User: How does this nanobody sit on its target, a ubiquitin-like domain-containing protein from Eubacteriales?

Target: MLRLTIKILNKRFDIMVKKEQRISEVLKVLKENQMFFYDVNQMMVYSIRNQEYVNKKLTFKQGDIFSGDILELK

Starting design: QVQLQESGGGLVQAGGSLRLSCTTSGFTIPPFLVSWFRQAPGEEREFVGAIERRSGSTDYADSVKGRFTISRDNAKNTFYLQMNSLKTEDTAVYYCAASHFRQGVVILDKRYWGQGTQVTVSS

In silico complex, binder last:
Amino acid sequence: MLRLTIKILNKRFDIMVKKEQRISEVLKVLKENQMFFYDVNQMMVYSIRNQEYVNKKLTFKQGDIFSGDILELK
Amino acid sequence: QVQLQESGGGLVQAGGSLRLSCTTSGFTIPPFLVSWFRQAPGEEREFVGAIERRSGSTDYADSVKGRFTISRDNAKNTFYLQMNSLKTEDTAVYYCAASHFRQGVVILDKRYWGQGTQVTVSS
Repeated sequence: MLRLTIKILNKRFDIMVKKEQRISEVLKVLKENQMFFYDVNQMMVYSIRNQEYVNKKLTFKQGDIFSGDILELK
Repeated sequence: QVQLQESGGGLVQAGGSLRLSCTTSGFTIPPFLVSWFRQAPGEEREFVGAIERRSGSTDYADSVKGRFTISRDNAKNTFYLQMNSLKTEDTAVYYCAASHFRQGVVILDKRYWGQGTQVTVSS
């Protein structure tokens, strides 16, 4: 599994996911578990390591997301 | 209500060892995962490692691989962090946390922390 840090506004928390999971599907799970209240469809995902936005329809593997990465949700 | 209590911290010379314990209580359903984190002064909390309660499967941060080992004693609801070959960079307050598996995702910072236990490694 990948260990990732999620940063949104003034909140941060760690998650563990499989690299084969789609980023958008993980965001839906986080919303369903009340980690944030924004519309997943309108969110942007920014990779700190890659210094670019990631297509959230990709899997973590396809998006070049690795264990220890920080993802900002905007 | 899930409660976690760390113990075993202290002062140790570099190259030495310590064993931390995390005793868990208040469960109706045992946690899926127990994790260790640490926080040095002026730094953000850092993931150290985790153990899956049922399987015993472990995962570690790269900075501690080969030096730290996590284990559990399910009969005592206690989880251990064995820290060997300690370095001054390992100086921090160490915390444990419990979490459950949610639709293919583990959320690590949604649970109670323990109070933390100080580990100080002198040169």

Model: All structures here are computed, and every outcome is judged from those models rather than measured. Numbering is sequential along each chain, not an antibody scheme.

The binder's CDR3 runs alongside a target strand, with V106 and L108 forming backbone hydrogen bonds to target M16 and D14. Binder V105 lies against target I15, V17, V26 and V29, between strand and helix, while I107 meets target L30, N33 and M35. Earlier in the loop, R102 touches target N33, Q103 contacts target V29 and E32, and G104's backbone bonds to target Q21. Framework F47 rests on target R3.

User: With that as the reference, what does V106M in CDR3 do?

Model: It is predicted to weaken binding. Valine rests on target M16 within the strand pairing, whereas the methionine variant has no reliable pose. A long, flexible side chain may support that pairing less well.

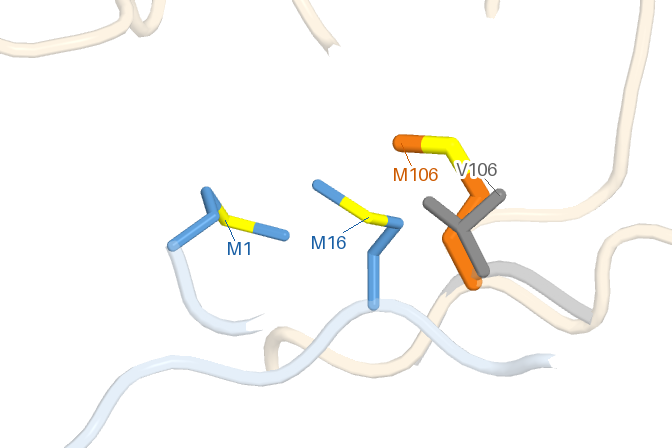
V106M is shown with the old side chain gray, the new one orange, and target M1 and M16 blue. Here and below, any dashes link polar atoms that lie close in one sampled model; only those that persist from model to model count as bonds in the text.

User: And D109W, further along the loop?

Model: Predicted binding is weaker. Aspartate only grazes target M35, and with tryptophan the binder cannot be placed confidently. There may be too little room for the large ring.

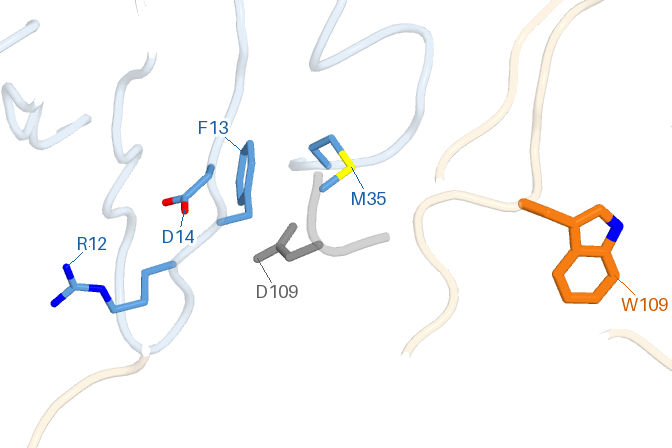
D109W is overlaid on the earlier design's pose, beside target R12, F13, D14 and M35.

User: What about Q103V in CDR3?

Model: This replacement is predicted to weaken binding. Glutamine lies on target V29 and hydrogen-bonds to E32, a bond valine's side chain cannot make. The variant's pose is uncertain, so the cause is too.

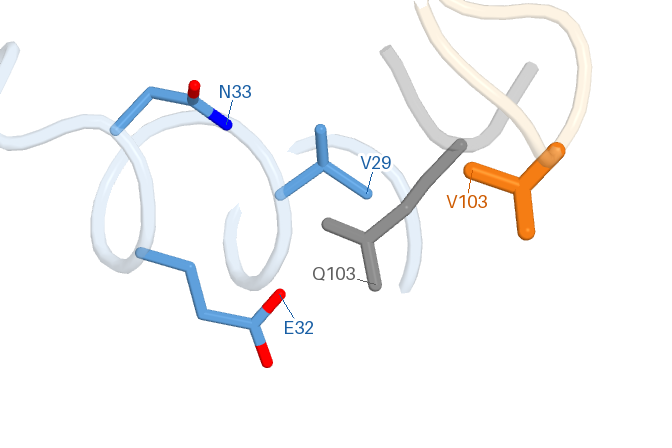
Q103V appears with target V29, E32 and N33.

User: How does L108D in CDR3 fare?

Model: Its predicted binding is weaker. Leucine sits against target D14 and M16, while aspartate yields no dependable pose. It probably sacrifices hydrophobic contact and brings a negative charge close to the target's acidic D14.

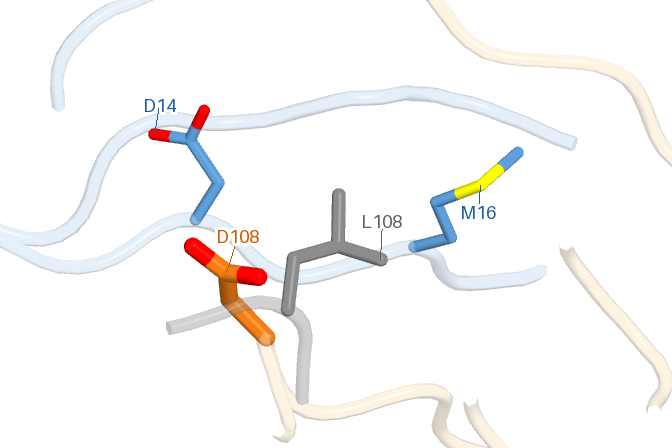
L108D is drawn beside target D14 and M16.

User: What happens with F101L in CDR3?

Model: Predicted binding is stronger, and F101L enters the reference. Neither residue touches the target steadily, so the effect seems indirect, perhaps through how the loop settles. Binder F32 gains contact with target M1, and binder K110 takes over from R102 against target N33.

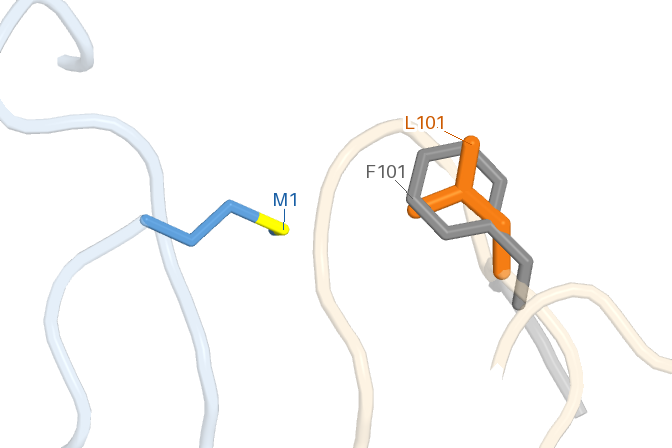
F101L is shown with target M1.

User: And V106L?

Model: Predicted binding is about the same, so valine stays. Leucine preserves the backbone bond and packing with target M16, and also reaches target M1 without evident benefit. Unlike methionine, both are branched hydrocarbons, which may suit this position.

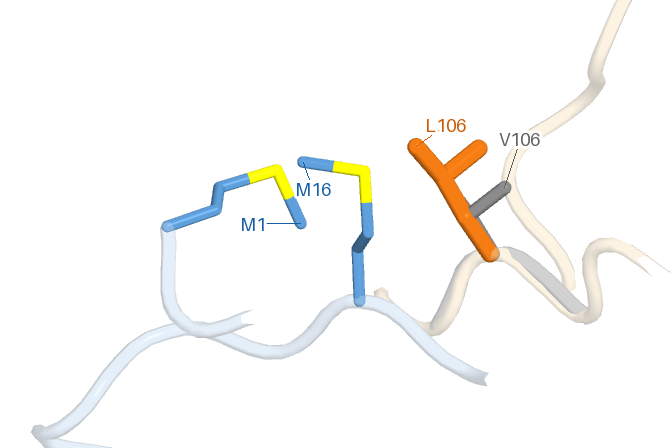
V106L appears beside target M1 and M16.

User: What does D109G do?

Model: It is predicted to strengthen binding and is carried forward. In the reference, aspartate lies against target F13; glycine has no lasting contact. Binder Q103 gains a backbone bond to target Q21, while K110 stops packing against target N33. Given the tryptophan result, removing bulk or charge may let the loop sit more comfortably.

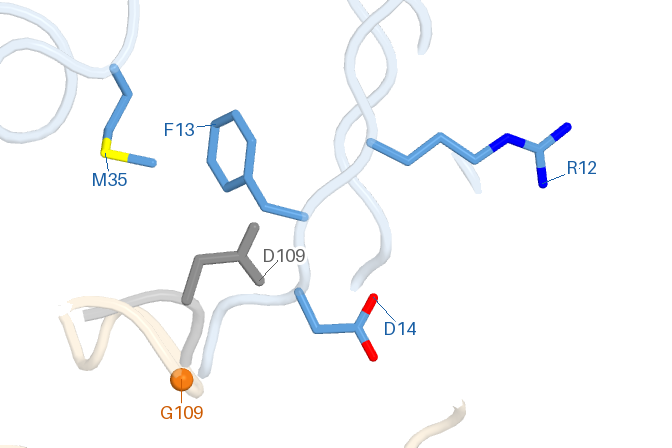
D109G is drawn with target R12, F13, D14 and M35.

User: How about V106T?

Model: Predicted binding is much weaker. Valine's pairing with target M16 gives way to an uncertain pose. Threonine has nearly valine's shape but swaps a methyl for a hydroxyl, suggesting that polarity is costly against this methionine.

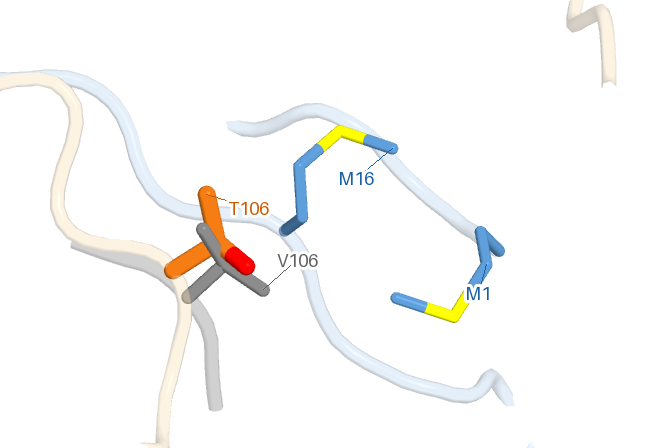
V106T is shown near target M1 and M16.

User: What comes of K110N in CDR3?

Model: Predicted binding is stronger, so the reference now holds F101L, D109G and K110N. Lysine touches target M35 and bonds to the backbone of target N33; asparagine keeps only the M35 contact. Meanwhile, binder L108 trades target R3 for I15. That more hydrophobic contact may outweigh the lost bond.

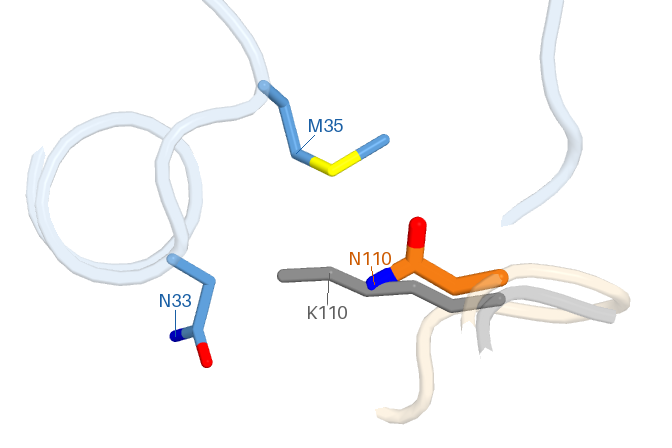
K110N appears with target N33 and M35.

User: And the trial of L108G?

Model: It is predicted to weaken binding greatly. Glycine retains the backbone bond to target D14 but loses leucine's packing against D14, I15 and M16. Bonds to target R3, N33 and Q21 also disappear, although binder F47 reaches target M16 and R111 forms a salt bridge with target D14. Backbone pairing apparently needs the side chain's support.

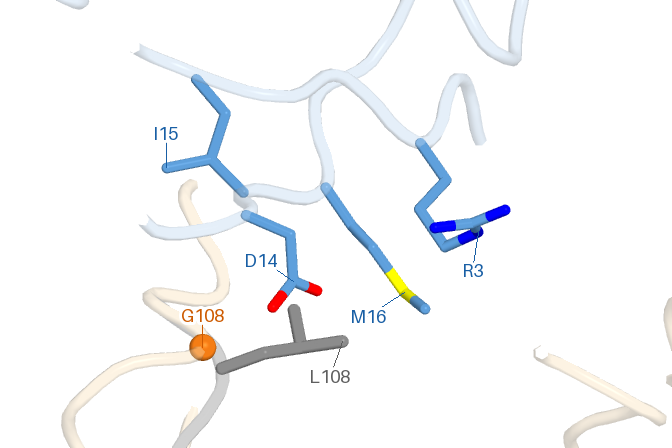
L108G is drawn among target R3, D14, I15 and M16.

User: What does E52I do in CDR2?

Model: Predicted binding is essentially unchanged, and the reference stands. Glutamate just brushes target M1, and isoleucine finds no steady partner, so this position looks peripheral. Binder L108 shifts from target I15 back to R3, which cautions against crediting that switch alone for K110N's gain.

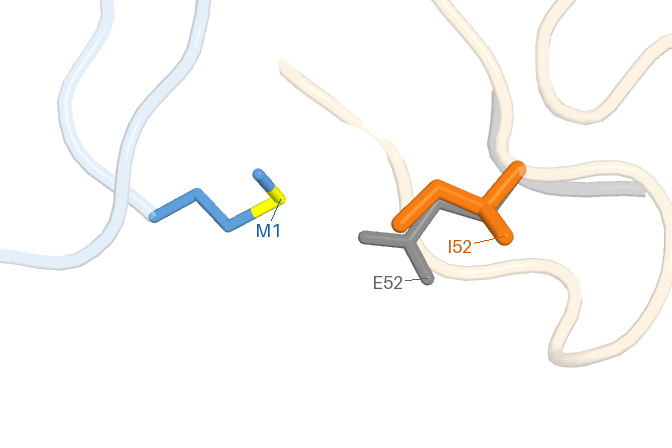
E52I is shown with target M1.

User: What does Q103V do in the current reference?

Model: Here predicted binding is far weaker. Valine still touches target V29, but the backbone bond to target Q21 is gone. Valine branches close to the backbone and may restrict the loop's shape, which would fit both of its trials at this position.

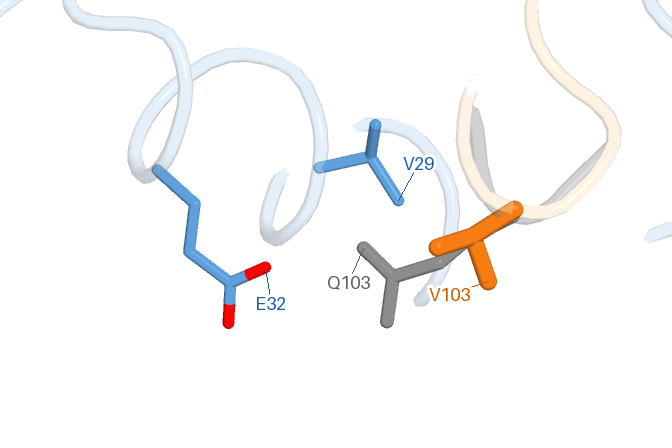
Q103V appears beside target V29 and E32.

User: And Q103H?

Model: Predicted binding holds about level, and glutamine remains. Histidine gives up the contact with target V29 yet keeps the backbone bond to Q21. Set against valine, this suggests that backbone geometry matters more here than touching the helix.

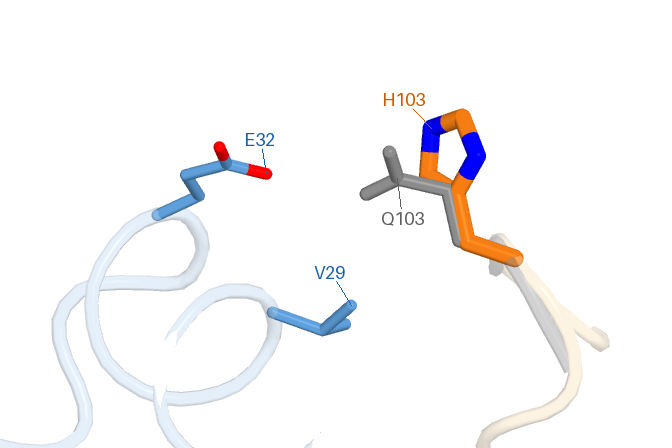
Q103H is drawn with target V29 and E32.

User: How does L33P in CDR1 turn out?

Model: It is predicted to weaken binding sharply. The binder's leucine leans on target M16, whereas the proline variant has no trustworthy placement. Proline removes that side chain's reach and constrains the backbone, and either could be responsible.

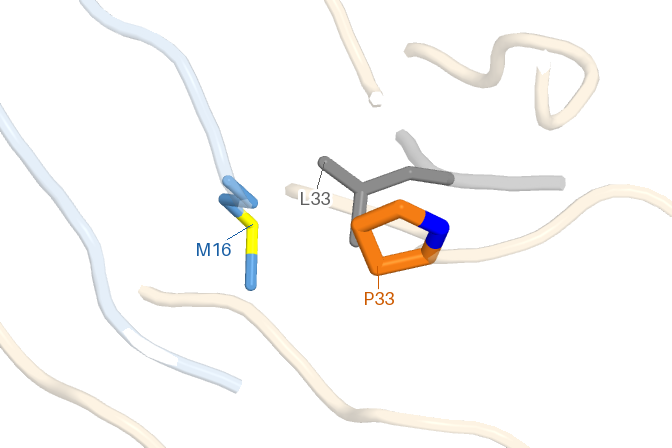
L33P is shown next to target M16.

User: What about R102K in CDR3?

Model: There is little change in predicted binding, so arginine is retained. Both residues hydrogen-bond to target N33, and either long, positively charged side chain seems able to do the job.

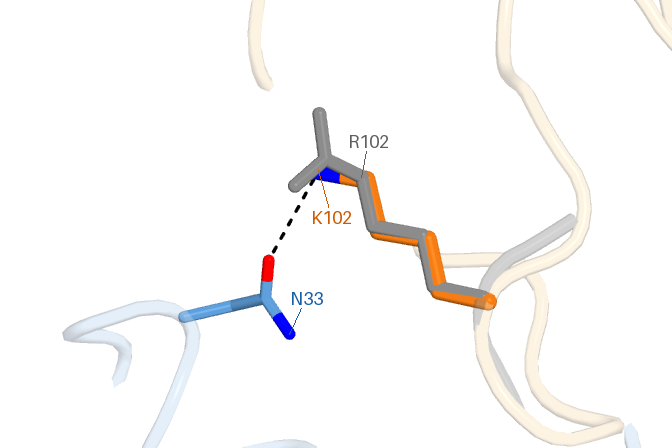
R102K appears with target N33.

User: And V105K, in the same loop?

Model: Predicted binding becomes much weaker. Valine nestles among target V17, V26 and V29, while lysine leaves the pose unresolved. Burying a charge in that hydrophobic patch is the likely cost.

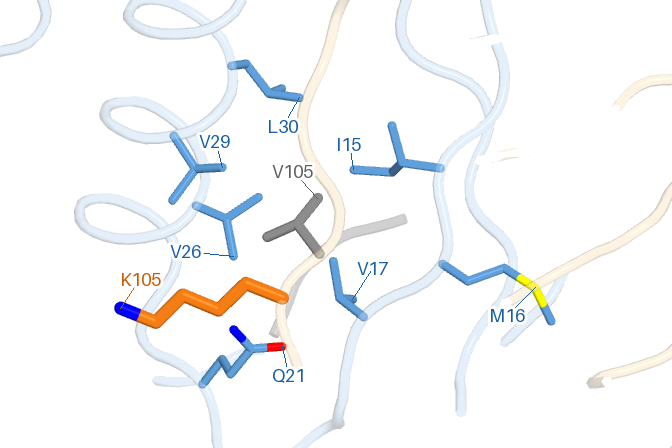
V105K is overlaid on the earlier design's pose, with target residues including V17, V26 and V29.

User: What does its neighbour G104M do?

Model: This replacement is predicted to weaken binding substantially. Methionine keeps glycine's backbone bond to target Q21, but binder Q103 loses its own. The loop may need glycine's small size or flexibility to present both together.

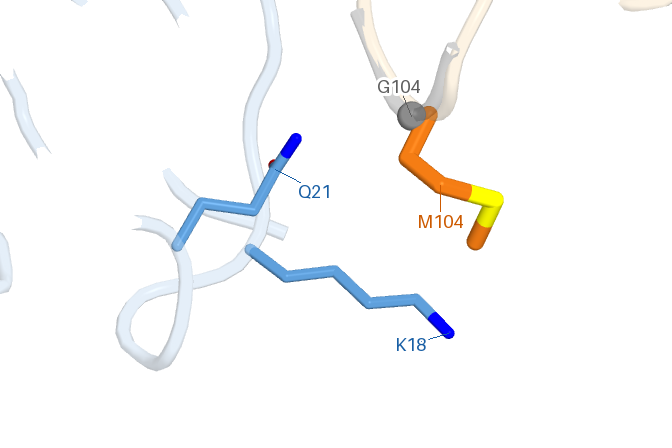
G104M is drawn beside target K18 and Q21.

User: How does N110L compare?

Model: Predicted binding is weaker, so asparagine stays. Both touch target M35, but with leucine, binder Q103 loses its bond to target Q21 and L108 moves from target I15 to R3. Since asparagine also outranks lysine, a compact, neutral polar residue may seat the loop better.

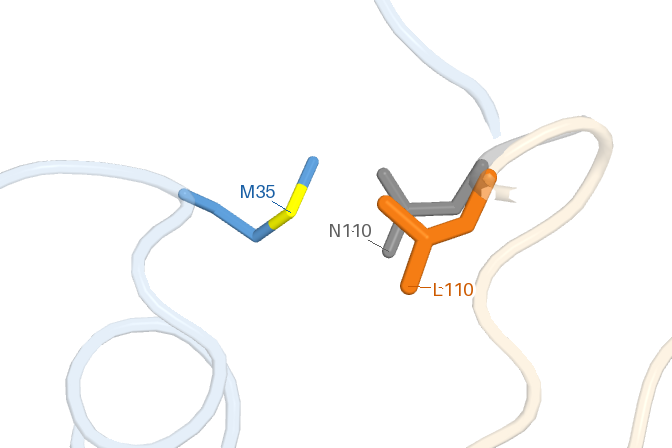
N110L is shown with target M35.

User: Which design ranks best overall?

Model: The one combining F101L, D109G and K110N, whose predicted binding is far stronger than the start's.

Final design: QVQLQESGGGLVQAGGSLRLSCTTSGFTIPPFLVSWFRQAPGEEREFVGAIERRSGSTDYADSVKGRFTISRDNAKNTFYLQMNSLKTEDTAVYYCAASHLRQGVVILGNRYWGQGTQVTVSS

Its interface is confidently modelled. Around the CDR3 core, binder F32 and L33 meet target M1 and M16, and binder E44 and D59 form salt bridges with target R12 and R3, respectively.

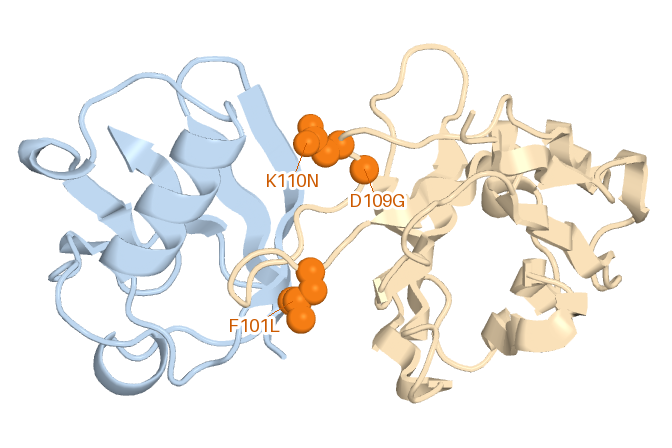
The final complex shows the target pale blue, the binder pale orange, and side chains that differ from the start as orange spheres.

User: What does this target want from a binder?

Model: The predictions favor a CDR3 that pairs with the target strand at D14 and M16 and covers the hydrophobic surface beside it. On the binder, that means valine at 105, valine or leucine at 106, and leucine at 108, supported by L33. I107 also sits in this core, though no trial varies it. Just before it, glycine at 104 and glutamine or histidine at 103 preserve the backbone bonds to target Q21, and arginine or lysine at 102 reaches target N33.

The predicted gains come from smaller residues flanking that core: leucine at 101, glycine at 109 and asparagine at 110. The models disfavor lysine at 105, threonine or methionine at 106, and aspartate or glycine at 108, all of which alter the hydrophobic core. They also disfavor replacements likely to crowd or reshape the loops: proline at 33, valine at 103, methionine at 104, tryptophan at 109 and leucine at 110.